The starting design was a nanobody (VHH) modelled against the archaeal signal recognition particle 19 kDa protein.

Target sequence: MSDKRVVIWPTYLDKRASRKEGRRVPRRLSVKSPKLDEIRKALEKLGFEPEIESDKAYPRRWWEGGGRITVQNVNSKGELLRAVAMKIKEMRSQ

Starting design: DVQLQESGGGLVQAGGSLRLSCAASGSFLGPILAGWWRQAPGKEREFVARIFVGDPRKLADSVKGRFTISIDSAENTLALQMNRLKPEDTAVYYCFAIDDGFYWGQGTQVTVSS

Modelled complex:
């Protein structure tokens, strides 16, 4: 089995993004302007081993700066994204 | 809303065992991620163990081989079996769960005497 890592772009979690712009989490569960470092910290706090790839850019939002996160493969990327979004909301509330 | 309640904490001698339980109330459905954190005096809250739906369990390196995390789906509870306890394991242990929000329990004190 491949050890391919899951790619997470900030736009996947972004409440300001439409689904066409790349949001993959329901808007009510998403966060405004998620930062790369927030995604990394959230994943670490949930017991994952994320890596930052600073030199990548999301094609449809290249003007917002680069960077994405990779993390060990999981069976449900959708559930992972929701968990990360919820963790960021919790981090921001304190 | 989900409410989480820990139980099973207490005082134990080094080398002993404790089993923590976390019960959920309200409209509890199986969470997508659930686990345990702990906070020792003067330290930041730290990850202990988690279960993520459909994936292997993850434990912090400091507790691997000594702690086991499990779910009893019939009782709708999350458990942390803690063996060969050390004084360094002394902390307030918190369960947490994620589904459509992030939920914490109130914590249970574990004290390991030398």
């Amino acid at each position: 089995m491949s050890d391919k890592r899951v790619v997470i772009w900030p736009t996947y979690l972004d409440k300001r993004a439409s689904r066409k712009e790349g949001r993959r989490v329901p808007r009510r569960l998403s966060v405004k302007s998620p930062k790369l470092d927030e995604i990394r910290k959230a994943l670490e706090k949930l017991g994952f081993e994320p890596e930052i790839e600073s030199d990548k850019a999301y094609p449809r939002r290249w003007w917002e700066g680069g960077g994405r996160i990779t993390v060990q493969n999981v069976n449900s990327k959708g559930e992972l994204l929701r968990a990360v979004a919820m963790k960021i909301k919790e981090m921001r509330s304190q | 809303d989900v409410q989480l309640q820990e139980s099973g904490g207490g005082l134990v001698q080094a080398g002993g065992s404790l089993r923590l339980s976390c019960a959920a109330s309200g409209s509890f459905l199986g969470p997508i991620l659930a686990g345990w954190w702990r906070q020792a005096p003067g330290k930041e809250r730290e990850f202990v163990a988690r279960i993520f739906v459909g994936d292997p369990r993850k434990l912090a390196d400091s507790v691997k081989g000594r702690f086991t995390i499990s779910i009893d789906s019939a009782e709708n509870t999350l458990a942390l079996q803690m063996n060969r306890l050390k004084p360094e394991d002394t902390a307030v242990y918190y369960c947490f769960a994620i589904d459509d929000g992030f939920y914490w329990g109130q914590g249970t004190q574990v004290t390991v005497s030398s």

Residues are numbered sequentially along each chain, not by an antibody scheme. All structures and binding effects were predictions from evaluating modelled interfaces, not measurements.

The binder lay across target helix residues K45, L46 and E79 to E90, and the neighbouring loops. Its CDR2 met the target's G47 to E49, V74 and N75, while CDR1 and CDR3 covered the helices. Framework residues W37, F47 and W104 joined in. Each step made a substitution in the template, the best design up to then.

## Step 1: D55Y

The binder's D55, in CDR2, rested against target V74 and N75 and hydrogen-bonded to the N75 backbone. With D55Y installed, the design was predicted to be an inferior binder. No reliable pose emerged; a bulky ring may have fitted poorly between the two loops.

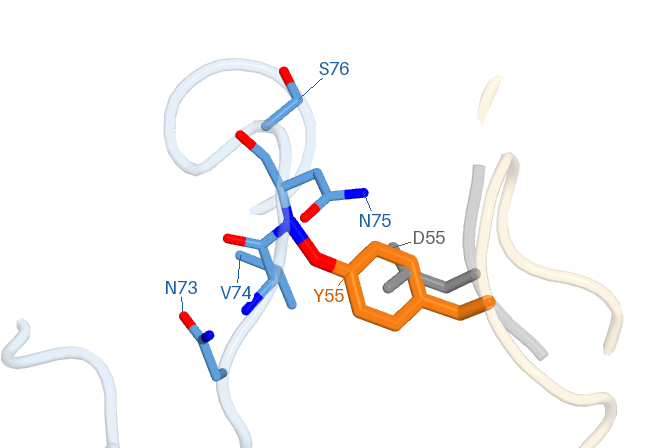
D55Y beside target N73, V74, N75 and S76, with the old side chain gray, the new one orange and target residues blue. Each close-up shows one of several predicted models, with close polar atoms joined by dashes; the text counts only contacts that most of the models share.

## Step 2: D99P

D99, in CDR3, only grazed target M86. Carrying D99P, the binder formed a modelled interaction about as strong as the template's. Proline made no lasting contact, and the binder's I98 lost target L46. This peripheral position seemed to tolerate a rigid residue, but the template was kept.

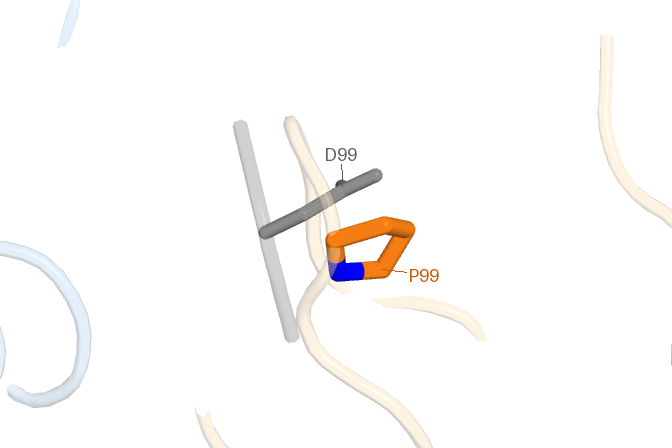
D99P, with no target residue near enough to draw.

## Step 3: I98L

I98, also in CDR3, sat against the target's hydrophobic L46, A83 and M86. With I98L in place, predicted binding was worse. The variant could not be placed with confidence. Leucine is similarly greasy but branches farther from the backbone, so shape probably mattered here.

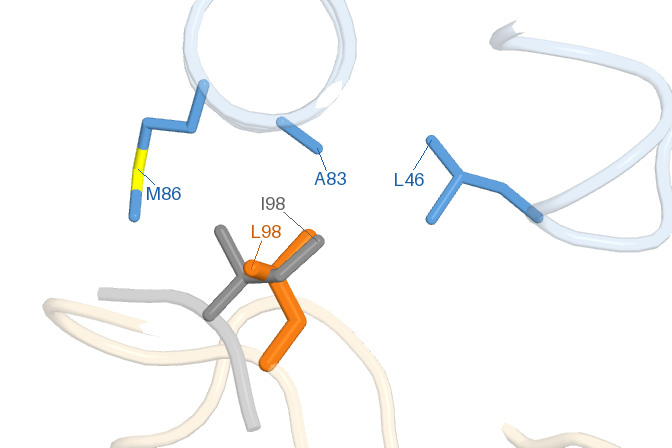
I98L with target L46, A83 and M86.

## Step 4: I32L

I32, in CDR1, leaned on target E79 and R82. The I32L variant was expected to be less able to bind. Its pose was uncertain, though isoleucine's earlier branch may have fitted better against these long side chains.

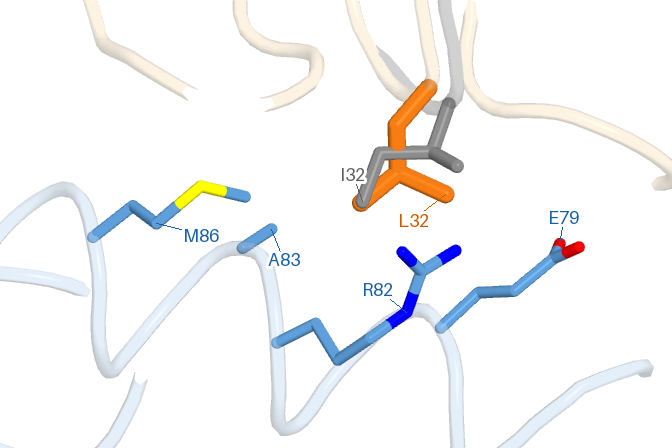
I32L with target E79, R82, A83 and M86.

## Step 5: D99R

This substitution reversed the charge of D99, at the fringe of target M86. With D99R installed, the design was computed to be a superior binder and became the template. Arginine also just brushed M86, but the binder's F96 gained contact with target L46. Since proline had removed the charge without benefit, arginine itself may have helped, perhaps by shifting CDR3.

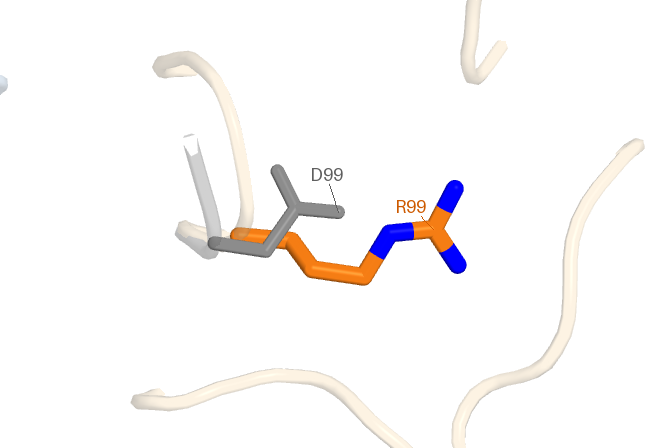
D99R, with no target residue within drawing range.

## Step 6: K58Q

K58, in CDR2, formed a salt bridge with target E49. Carrying K58Q, the binder had a far weaker predicted interaction than the template, and no dependable pose. Neutral glutamine cannot supply that charge pairing, which was the likely cost.

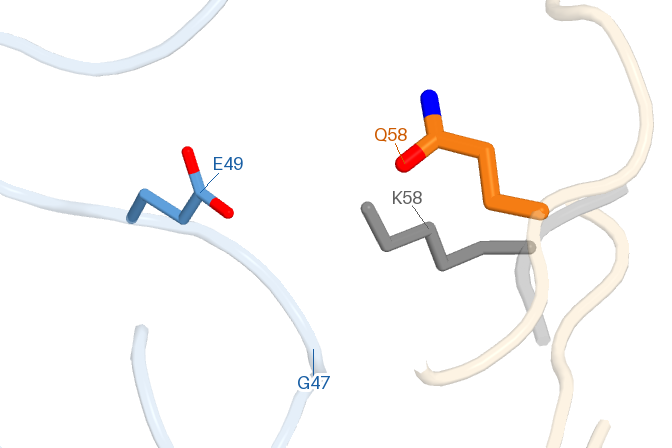
K58Q with target G47 and E49.

## Step 7: G101R

G101, in CDR3, lay at the edge of target M86. With G101R in place, modelled binding was about the same, so glycine stayed. Arginine hardly reached M86 either, although the binder's I32 picked up target A83. The added side chain presumably pointed mostly into solvent.

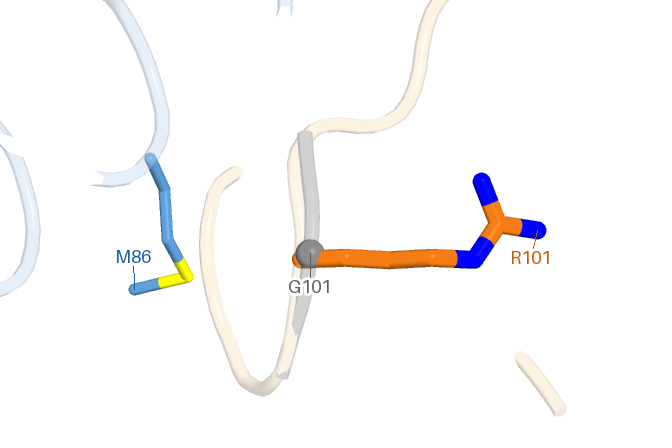
G101R beside target M86.

## Step 8: L33I

L33, in CDR1, nestled against target L46 and F48. The L33I variant was predicted to be better able to bind, and it was carried forward. Isoleucine kept L46 and exchanged F48 for A83. Its branching may have suited the hydrophobic surface between the target helices.

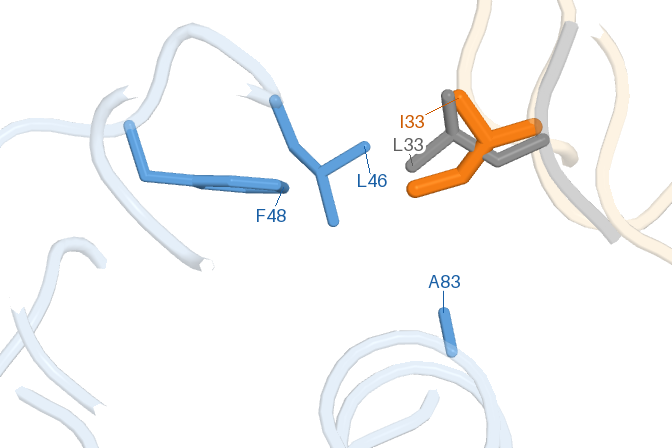
L33I with target L46, F48 and A83.

## Step 9: R99G

The template's R99 made only glancing contact with target M86. With R99G installed, the design was expected to be an inferior binder. Glycine skimmed M86 too, so the contacts did not explain the difference. Together with the proline result, this suggested a benefit from arginine's charge or length.

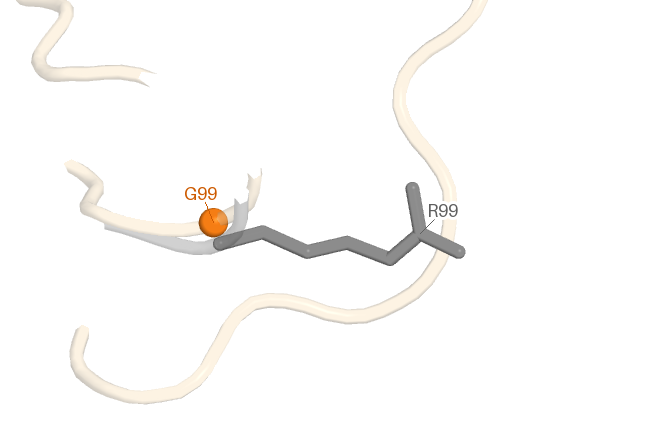
R99G, with no target residue close enough to show.

## Step 10: F52I

F52, in CDR2, lay among target F48, V74, E79 and L80. Carrying F52I, the binder formed a much weaker computed interaction than the template. No convincing pose was found. The smaller isoleucine probably could not fill the space covered by the flat aromatic ring.

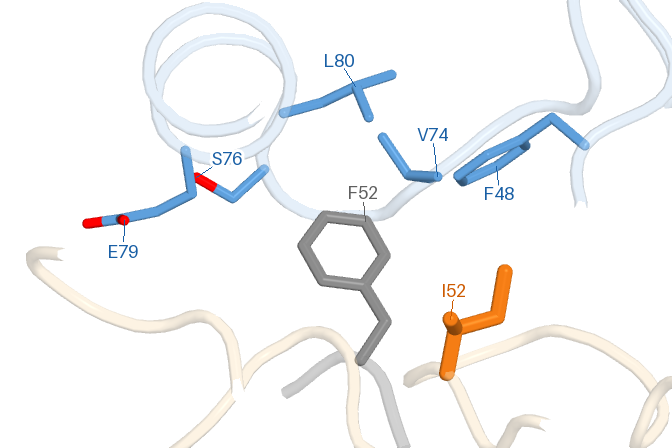
F52I with target F48, V74, S76, E79 and L80.

## Step 11: P56Q

P56, in CDR2, had no consistent contact with the target. With P56Q in place, predicted binding was better, and this became the template. Glutamine lay against target V74 and N75 and hydrogen-bonded to the N75 backbone, while the binder's D55 gave up that bond and its V74 contact. Binder I33 moved from target A83 back to F48, binder R50 settled against target G47, and binder V53 reached target E79. Replacing the rigid proline with a longer polar residue plausibly let CDR2 reseat.

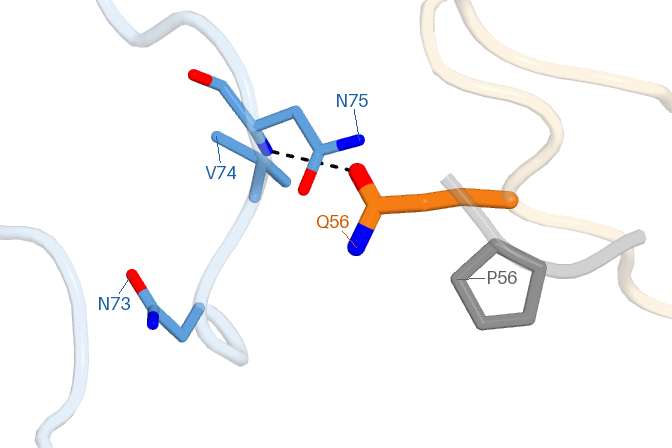
P56Q with target N73, V74 and N75.

## Step 12: R50K

R50, in CDR2, hydrogen-bonded to the backbone of target L46 and G47 and rested on G47 and F48. The R50K variant was predicted to be far less able to bind, and its placement was unresolved. Lysine kept the charge but lacked arginine's flat guanidinium group, which can donate hydrogen bonds to neighbouring carbonyls at once.

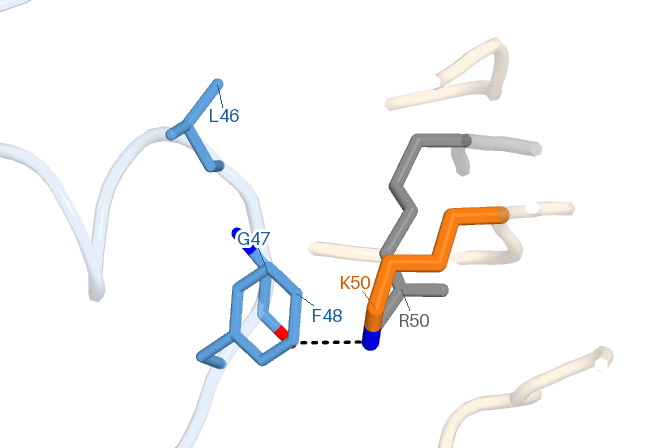
R50K with target L46, G47 and F48.

## Step 13: V53S

V53, in CDR2, touched target E79. With V53S installed, the design was modelled as a roughly equivalent binder, and valine stayed. Serine hydrogen-bonded to target N75 and E79, and binder D55 bonded to N75. However, binder G54 lost its backbone bond to N75, while binder I33 and R50 lost packing against target F48 and G47, respectively. The gains and losses apparently cancelled.

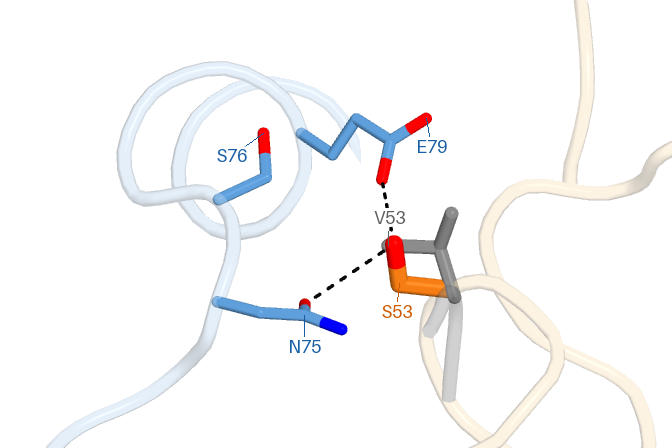
V53S with target N75, S76 and E79.

## Step 14: F96H

F96, at the base of CDR3, pressed on target L46. Carrying F96H, the binder had a far weaker predicted interaction than the template. Histidine hydrogen-bonded to target K87 but left L46. The binder's W37 also lost its packing on target K45 and K87, and its I33 lost F48. A polar bond seemed poor compensation for a loosened hydrophobic cluster.

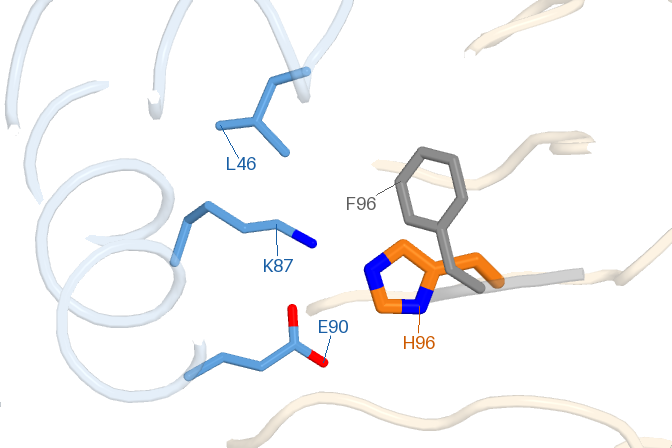
F96H with target L46, K87 and E90.

## Step 15: R50I

This substitution put a hydrophobic side chain in place of R50, the partner of the target's L46 and G47 backbone. With R50I in place, computed binding was far worse, with no trustworthy pose. Isoleucine's side chain cannot hydrogen-bond. Taken with lysine, it suggested that the site needed arginine's particular reach and bonding geometry.

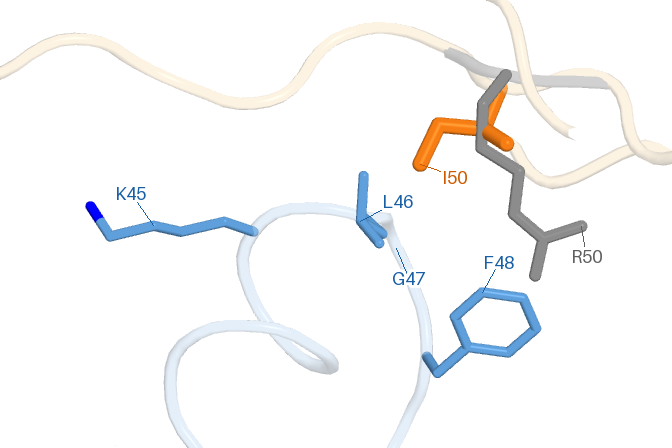
R50I laid onto the template's pose, with target K45, L46, G47 and F48.

## Step 16: I33T

The template's I33 sat on target L46 and F48. The I33T variant was expected to be much less able to bind, and the model did not settle on a pose. Threonine branches like isoleucine but is smaller and polar, so hydrophobic bulk was probably needed as well as shape.

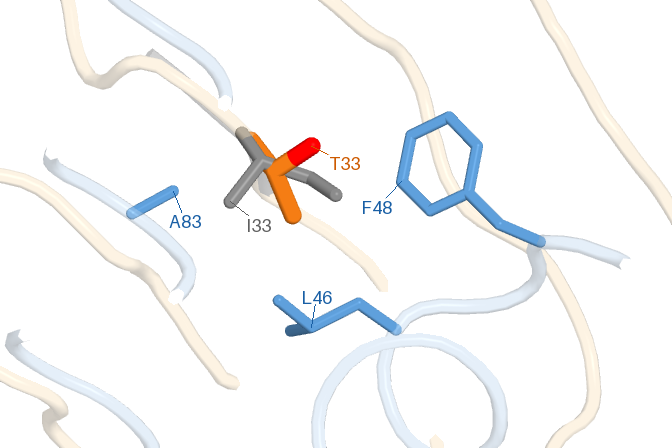
I33T laid onto the template's pose, with target L46, F48 and A83.

## The final design and what the target favored

The best design carried L33I + P56Q + D99R. It was predicted to bind far better than the start, with moderate confidence in the modelled interface.

Final design: DVQLQESGGGLVQAGGSLRLSCAASGSFLGPIIAGWWRQAPGKEREFVARIFVGDQRKLADSVKGRFTISIDSAENTLALQMNRLKPEDTAVYYCFAIRDGFYWGQGTQVTVSS

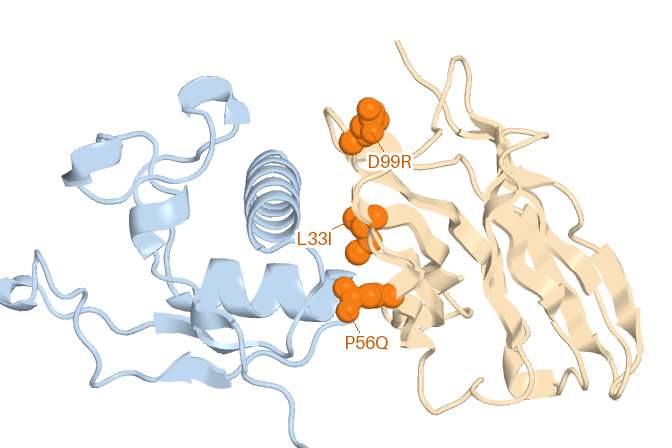
The final complex, with the target pale blue, the binder pale orange and the side chains changed from the start as orange spheres.

The predictions favored hydrophobic cover of the target's L46, F48 and nearby helix face: isoleucine at binder positions 32, 33 and 98, and phenylalanine at 52 and 96. Along the target loops, they favored R50 for the L46 and G47 backbone, a positive K58 opposite E49, and Q56 against V74 and N75. Arginine was preferred at binder position 99 despite little direct contact, while positions 53 and 101 tolerated the substitutions tried.

Binder W37, F47, F102 and W104 also carried the interface but were never varied. Nor was the binder's R45, which sat near the like charges of target K45 and K87.

The predictions argued against polar residues at binder positions 33 and 96, losing the ring at 52, neutralizing 58, replacing R50 or placing tyrosine at 55. Even exchanging isoleucine for leucine was unfavorable in the model, so side-chain shape appeared to matter alongside hydrophobicity.